The binder, an antibody Fv, covers a mostly helical surface of an MbcA/ParS/Xre antitoxin family protein from Sphingomonas. This surface is rich in arginine, lysine and glutamate, with a few hydrophobic side chains among them.

Target sequence: MKNTKHDAANVLSMVQPRFGSAERARIWYEEELIPGFDKRTARQMIHEGRGAEVLDYLAAIDSGIYA

Starting design: VH: EVQLVESGGGLVKPGGSLRLSCAASGFTFSDYDMNWVRQAPGKGLEWVSYISQTGSTIYYADTVKGRFTISRDNAKNSLYLQMNSLRAEDTAVYYCARLNSRKPVWGQGTTVTVSS VL: DIVMTQSPDSLAVSLGERATINCKSSQSLLLKGIGKNDATWFQQKPGQPPKLLIYWGSNRASGVPDRFSGSGSGTDFTLTISSLQAEDVAVYYCQNYLDVPYTFGQGTKLEIK

Structure prediction before any mutation:
């Protein structure tokens, strides 16, 4: 089983509270470039096998490291 | 205006080679993954290849793996498909595509005919 | 690879009547966590590239008439045209957009009866 679907579900579950809707979270996931990832969206990172880096980034935001 | 324009199609004999180009305009090309999709005469759409925005990740359909090479030049806003060892079943219209859930962009297609 | 299977291969429907096209995927296209499916529907007329109709299984794309609707979830998806118009004569494709390869259904040719 590929990790892509599992990583995508984890990323979306982590960001949905920030946006308050599944639709906004999905738009972020596919369309928004993430700071510090060389102009990549979360979806692009996951397709490149770099989903763990996105999860670490989200965890760091939650802890205030990038704040 | 967002556009993709393919070129480089033509008639080629089996075993030959051809290089397709796709010129992008109206959007930041380097922000997007790109794809080639083909359609044989009277047949359905077949996904051919994917390349990530930096070119670090590439996938091919099994039917073309080892014979086709996708590449991109972000400085020139261009996507390429090098097609080697061409076969009659590669005859198709080849579309350059920015696939995206809400806002896909397709080129007009360029025709490749592989015939003796 | 995710296999997309459409039915029927062709369909003839009278003007003003309902047309229904089905698509089945070999794997679920549902993204858990947000309840959205990565299933896409395209319309293609002769000599033209595909045109987006439906994204995320059920969301109508900008400029697409209200008579087009998408439904279904997981592995079973349906495109419905509630009142067929002459300009709807086309080939319709479903597509997996969950993961590469981004595979297409074989297409359904829609004609006026």
């Amino acid at each position: 089983m590929k990790n892509t679907k599992h990583d995508a579900a984890n990323v979306l579950s982590m960001v949905q509270p920030r946006f308050g809707s599944a639709e906004r979270a999905r738009i972020w996931y596919e369309e928004e470039l993430i700071p510090g990832f060389d102009k990549r969206t979360a979806r692009q990172m996951i397709h490149e096998g770099r989903g763990a880096e996105v999860l670490d980034y989200l965890a760091a935001i939650d802890s205030g490291i990038y704040a | 205006e967002v556009q993709l324009v393919e070129s480089g199609g033509g008639l080629v004999k089996p075993g030959g080679s051809l290089r397709l180009s796709c010129a992008a305009s109206g959007f930041t090309f380097s922000d997007y993954d790109m794809n080639w999709v083909r359609q044989a005469p009277g047949k359905g759409l077949e996904w051919v290849s994917y390349i990530s925005q930096t070119g670090s990740t590439i996938y091919y359909a099994d039917t073309v793996k080892g014979r086709f090479t996708i590449s991109r030049d972000n400085a020139k806003n261009s996507l390429y498909l090098q097609m080697n060892s061409l076969r009659a079943e590669d005859t198709a219209v080849y579309y350059c595509a920015r696939l995206n859930s809400r806002k896909p962009v397709w080129g007009q297609g360029t025709t490749v005919t592989v015939s003796s | 690879d995710i296999v997309m299977t459409q039915s029927p291969d062709s369909l003839a429907v009278s003007l003003g009547e309902r047309a229904t096209i089905n698509c089945k995927s070999s794997q679920s296209l549902l993204l858990k966590g947000i309840g959205k499916n990565d299933a896409t529907w395209f319309q293609q007329k002769p000599g033209q590239p595909p045109k987006l109709l439906i994204y995320w299984g059920s969301n109508r794309a900008s400029g697409v008439p209200d008579r087009f609707s998408g439904s279904g979830s997981g592995t079973d998806f349906t495109l419905t045209i509630s009142s067929l118009q002459a300009e709807d004569v086309a080939v319709y494709y479903c597509q997996n957009y969950l993961d590469v390869p981004y595979t297409f259904g074989q297409g359904t040719k829609l004609e006026i009866k």

Numbering is sequential along each chain. Binder residues are marked VH or VL, and all others belong to the target. Initially, VH meets Ile27, Glu30 and Glu31, along with Lys39, Arg40, Gln44 and Glu48, while VL reaches from Lys5 across Leu12 and Arg26 to Arg43 and His47. All structures and binding effects here are predicted by computation, not measured in a laboratory.

## Variant 1: VH Thr54 to Ser

VH Thr54, in CDR-H2, hydrogen-bonds to Arg40. The swap to Ser is predicted to impair binding, so the starting design remains the parent sequence. The variant cannot be placed reliably on the target, leaving its contacts unknown. Threonine's methyl group may help orient the hydroxyl.

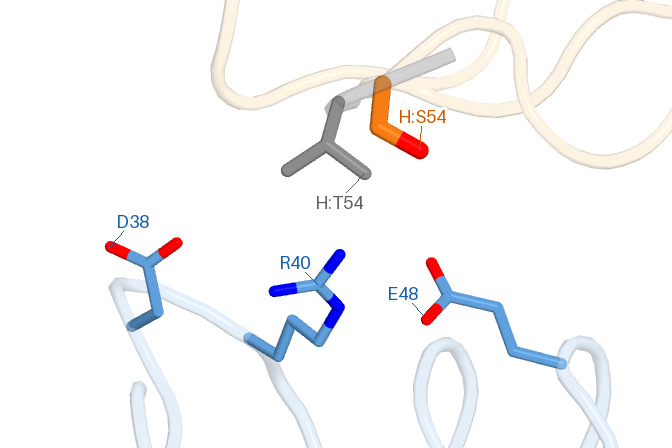
VH Thr54 to Ser, with the old side chain gray, the new one orange, and target residues Asp38, Arg40 and Glu48 blue. Dashes in these pictures mark polar contacts in a single prediction; a bond that most other predictions lack is treated as absent in the text.

## Variant 2: VL Lys36 to Ser

VL Lys36, in CDR-L1, has no consistent contact with the target. Ser here is predicted to improve binding greatly, and it enters the parent sequence. The serine hydrogen-bonds to Arg26 and rests against it, while VL Trp56 gains a hydrogen bond to Glu30. Replacing a long, positive side chain with a small, polar one probably relieves repulsion and crowding beside the arginine.

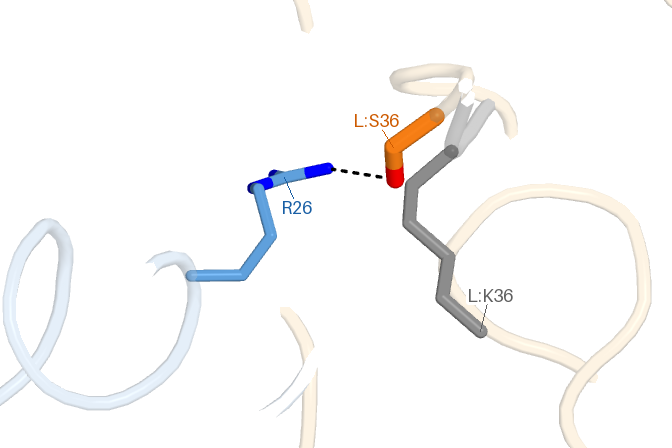
VL Lys36 to Ser, beside target Arg26.

## Variant 3: VL Tyr97 to Val

VL Tyr97, in CDR-L3, lies against Arg43 and hydrogen-bonds to it through the backbone. The swap to Val is predicted to be harmful and is discarded. The backbone bond survives, but the packing disappears, as does the hydrogen bond from VL Tyr102 to Arg43. An aromatic ring likely supports the arginine in a way that a short branched side chain cannot.

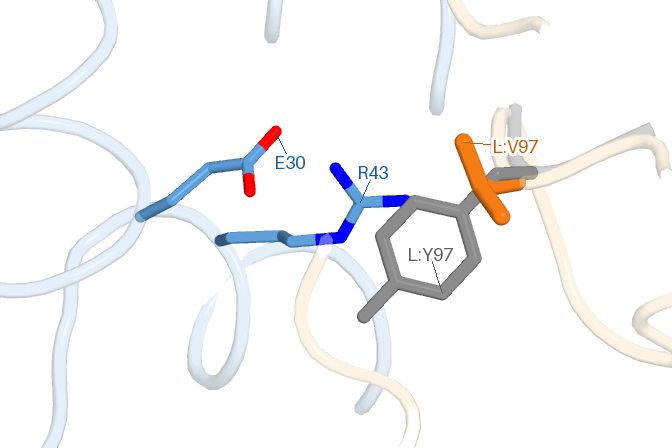
VL Tyr97 to Val, with target Glu30 and Arg43.

## Variant 4: VL Asp99 to Trp

In the parent sequence, VL Asp99 of CDR-L3 touches and hydrogen-bonds to Thr4 and His47. The Trp variant is inferior by the score, so Asp stays. Tryptophan still touches these residues but forms no hydrogen bonds with them, suggesting that added bulk is a poor substitute for polar pairing here.

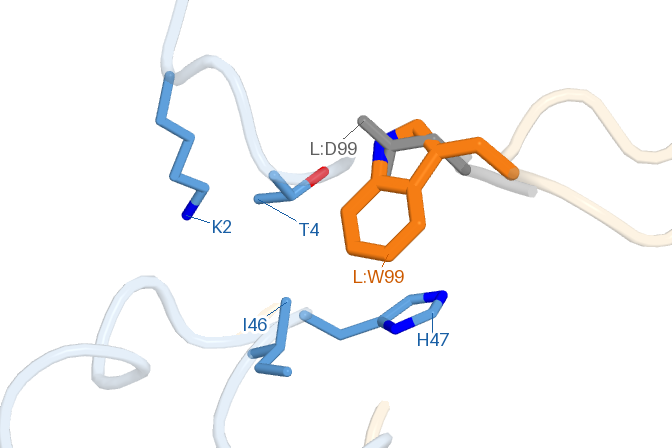
VL Asp99 to Trp, with target Lys2, Thr4, Ile46 and His47.

## Variant 5: VL Ile34 to Tyr

VL Ile34, in CDR-L1, nestles against Leu12, Ala22 and Arg26. Tyr is predicted to be tolerated, without a gain, and is not adopted. It retains only the Leu12 packing. Hydrogen bonds also rearrange across VH, including new ones to Lys39, Gln44 and Glu48, so gains and losses may cancel.

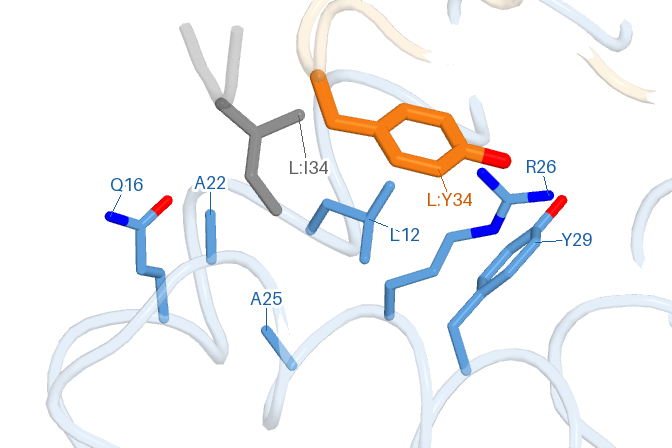
VL Ile34 to Tyr, among target residues including Leu12, Gln16, Ala22 and Arg26.

## Variant 6: VH Tyr32 to Lys

VH Tyr32, in CDR-H1, only grazes Gln44. The swap to Lys is predicted to be harmless but no better, and the parent sequence stands. Lysine's contact with Gln44 is just as faint, so neither side chain appears to contribute much.

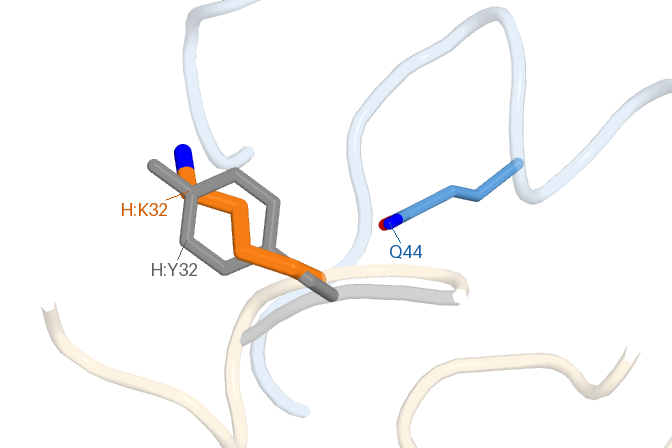
VH Tyr32 to Lys, near target Gln44.

## Variant 7: VL Ser28 to Trp

VL Ser28, in CDR-L1, makes a backbone hydrogen bond to Lys5. Trp at this position is predicted to be damaging and is rejected. The bond persists, so the local contacts do not explain the result. Among the changes farther away, VL Asp38 loses its salt bridge to Arg43, perhaps because the bulky ring shifts the binder.

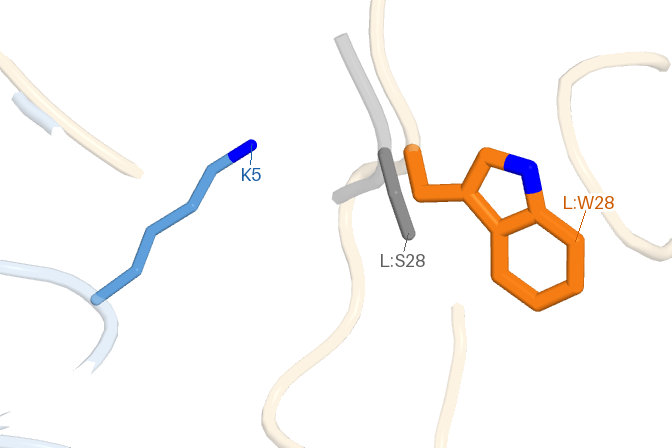
VL Ser28 to Trp, beside target Lys5.

## Variant 8: VH Ser56 to Trp

VH Ser56, in CDR-H2, is just within reach of Arg40 and Glu48. The Trp variant is about level with the parent sequence by the score and is not retained. The ring finds no lasting partner, and VH Thr54 loses its hydrogen bond to Arg40. This position probably lies on the rim, where there is room for bulk.

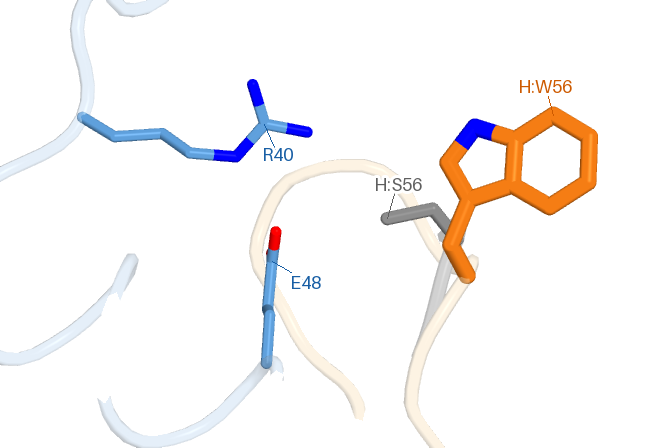
VH Ser56 to Trp, with target Arg40 and Glu48.

## Variant 9: VL Leu30 to Val

The backbone of VL Leu30, in CDR-L1, hydrogen-bonds to Lys5. The swap to Val is predicted to impair binding, and Leu is kept. Valine merely brushes Lys5, and VH loses contacts with Leu33, Lys39 and Arg40. Branching close to the backbone may alter the loop's shape and thus how the whole Fv sits.

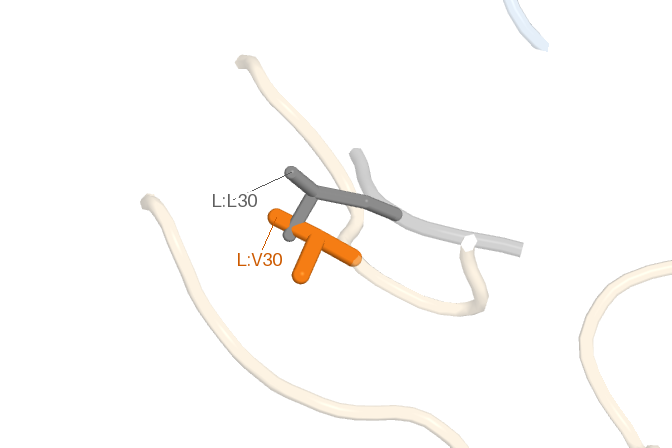
VL Leu30 to Val, with no target residue close enough to be drawn.

## Variant 10: VL Tyr97 to Glu

This swap puts Glu in place of VL Tyr97, the aromatic neighbour of Arg43. It is predicted to be severely damaging and is dropped. No dependable model of the complex emerges, so new contacts cannot be assigned. Together with the Val variant, this suggests that the site needs the ring, and that a charge opposite to arginine's cannot replace it.

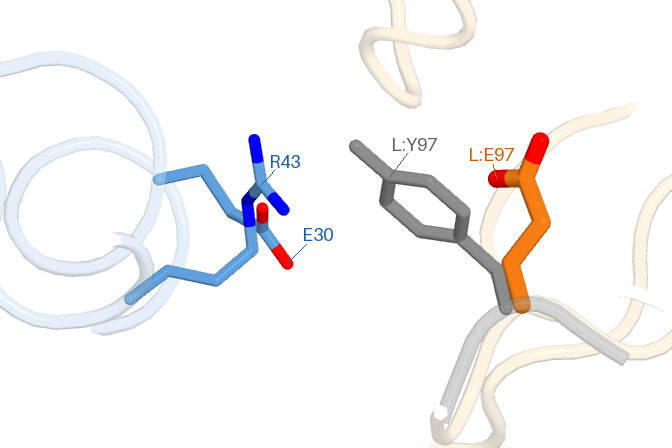
VL Tyr97 to Glu, with target Glu30 and Arg43.

## Variant 11: VL Trp56 to Val

VL Trp56, in CDR-L2, leans on Arg26 and hydrogen-bonds to Glu30. The Val variant is inferior by the score and is set aside. Valine scarcely reaches Arg26 and offers Glu30 no hydrogen bond, and the bond from VL Ser36 to Arg26 also disappears. The broad indole ring plausibly holds the arginine where the serine can meet it.

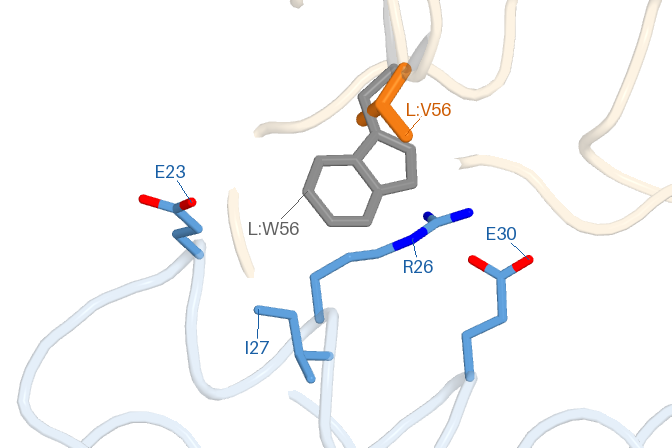
VL Trp56 to Val, with target Glu23, Arg26, Ile27 and Glu30.

## Variant 12: VH Asp33 to Asn

VH Asp33, in CDR-H1, makes marginal contact with Gln44. Asn is predicted to be tolerated, with no clear benefit, so Asp remains. The contact stays marginal, while neighbouring VH residues gain some hydrogen bonds and lose others. The negative charge seems dispensable.

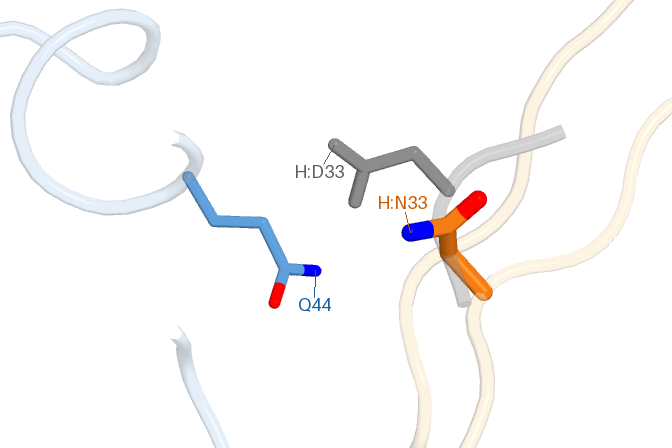
VH Asp33 to Asn, near target Gln44.

## Variant 13: VL Lys32 to Asp

VL Lys32, in CDR-L1, lightly touches Ala9. The swap to Asp is predicted to be advantageous and joins the parent sequence. Aspartate touches Ala9 just as lightly, while VH Gln53 gains a hydrogen bond to Gln44 and VH Ser52 parts from Glu48. Local contacts offer no explanation, but the reversed charge may suit a loop that lies across Lys5 and Arg26.

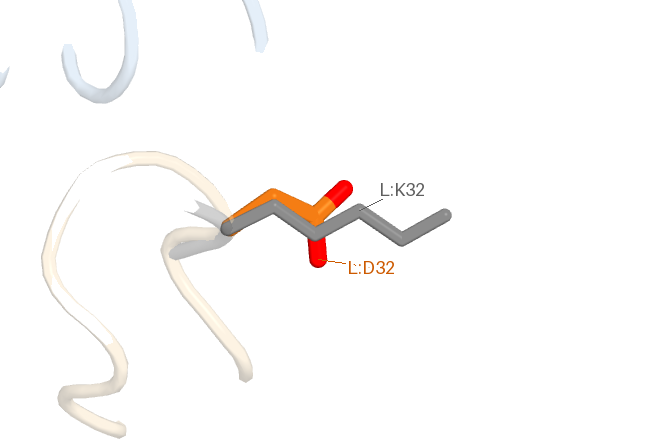
VL Lys32 to Asp, with no target residue near enough to appear.

## Variant 14: VL Val100 to Asn

VL Val100, in CDR-L3, skims Lys2 and His47. The Asn variant is superior by the score and becomes the parent sequence. Asparagine has no stable target contact, VH Asp31 loses its salt bridge to Lys39, and VL Asp99 loses its hydrogen bond to Thr4. These changes do not account for the gain, though a polar side chain may be more comfortable here if it faces solvent.

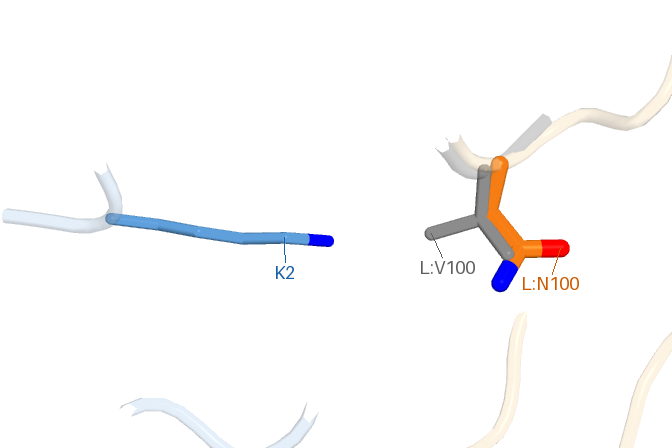
VL Val100 to Asn, near target Lys2.

## Variant 15: VL Ser36 to Trp

VL Ser36 hydrogen-bonds to Arg26 in the parent sequence. The swap to Trp is predicted to be harmful, and Ser is retained. The ring settles against Ala22 and Glu23, but the Arg26 bond is gone and VL Leu31 loses its packing against Leu12 and Arg26. Like the original lysine, tryptophan is probably too large to partner the arginine from here.

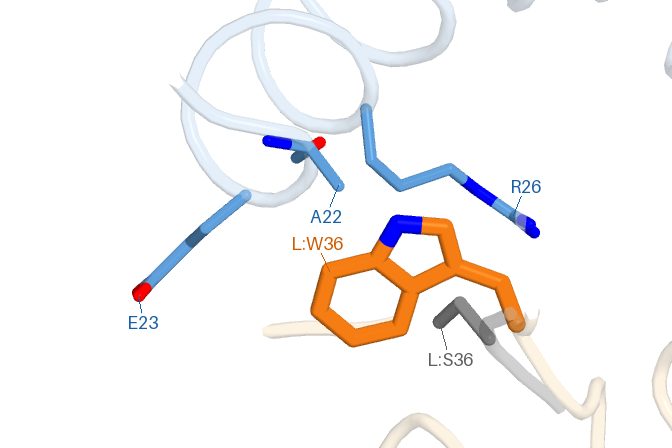
VL Ser36 to Trp, with target Ala22, Glu23 and Arg26.

## The resulting design

The best design carries VL Lys32 to Asp, VL Lys36 to Ser and VL Val100 to Asn. It is far superior to the starting design by the score, although its interface is predicted with only moderate confidence.

Final sequence: VH: EVQLVESGGGLVKPGGSLRLSCAASGFTFSDYDMNWVRQAPGKGLEWVSYISQTGSTIYYADTVKGRFTISRDNAKNSLYLQMNSLRAEDTAVYYCARLNSRKPVWGQGTTVTVSS VL: DIVMTQSPDSLAVSLGERATINCKSSQSLLLDGIGSNDATWFQQKPGQPPKLLIYWGSNRASGVPDRFSGSGSGTDFTLTISSLQAEDVAVYYCQNYLDNPYTFGQGTKLEIK

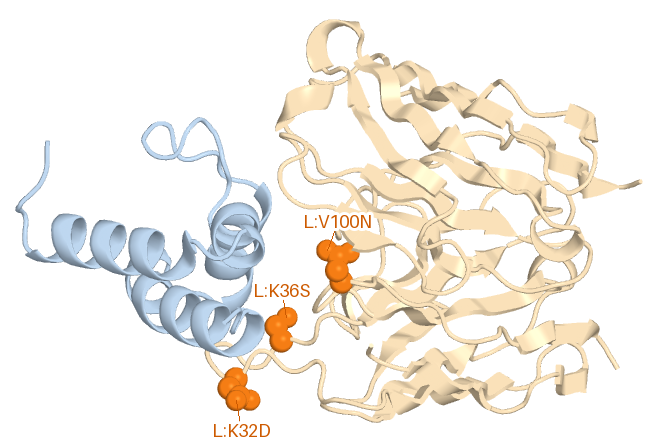
The whole final complex, with the target pale blue, the binder pale orange, and the side chains that differ from the start as orange spheres.

## What this target wants from a binder

The predictions favor aromatic side chains against the target's arginines: VL Tyr97 on Arg43, and VL Trp56 on Arg26 with a hydrogen bond to Glu30. They also favor compact polar partners, above all VL Ser36 for Arg26, and also VL Asp99 near Lys2 and Thr4. Asp is preferred to Lys at VL position 32, and Asn to Val at VL position 100, despite little direct contact. VH Ser101 and VH Arg102 engage Glu30 and Glu31 in the model, but their importance is untested.

The predictions argue against replacing those aromatic rings, placing Trp at VL positions 28, 36 or 99, and leaving Lys at VL positions 32 or 36. Even conservative trimming of VL Leu30 or VH Thr54 is disfavored. VH positions 32, 33 and 56 and VL position 34 accept the swaps tried, with no predicted gain in binding.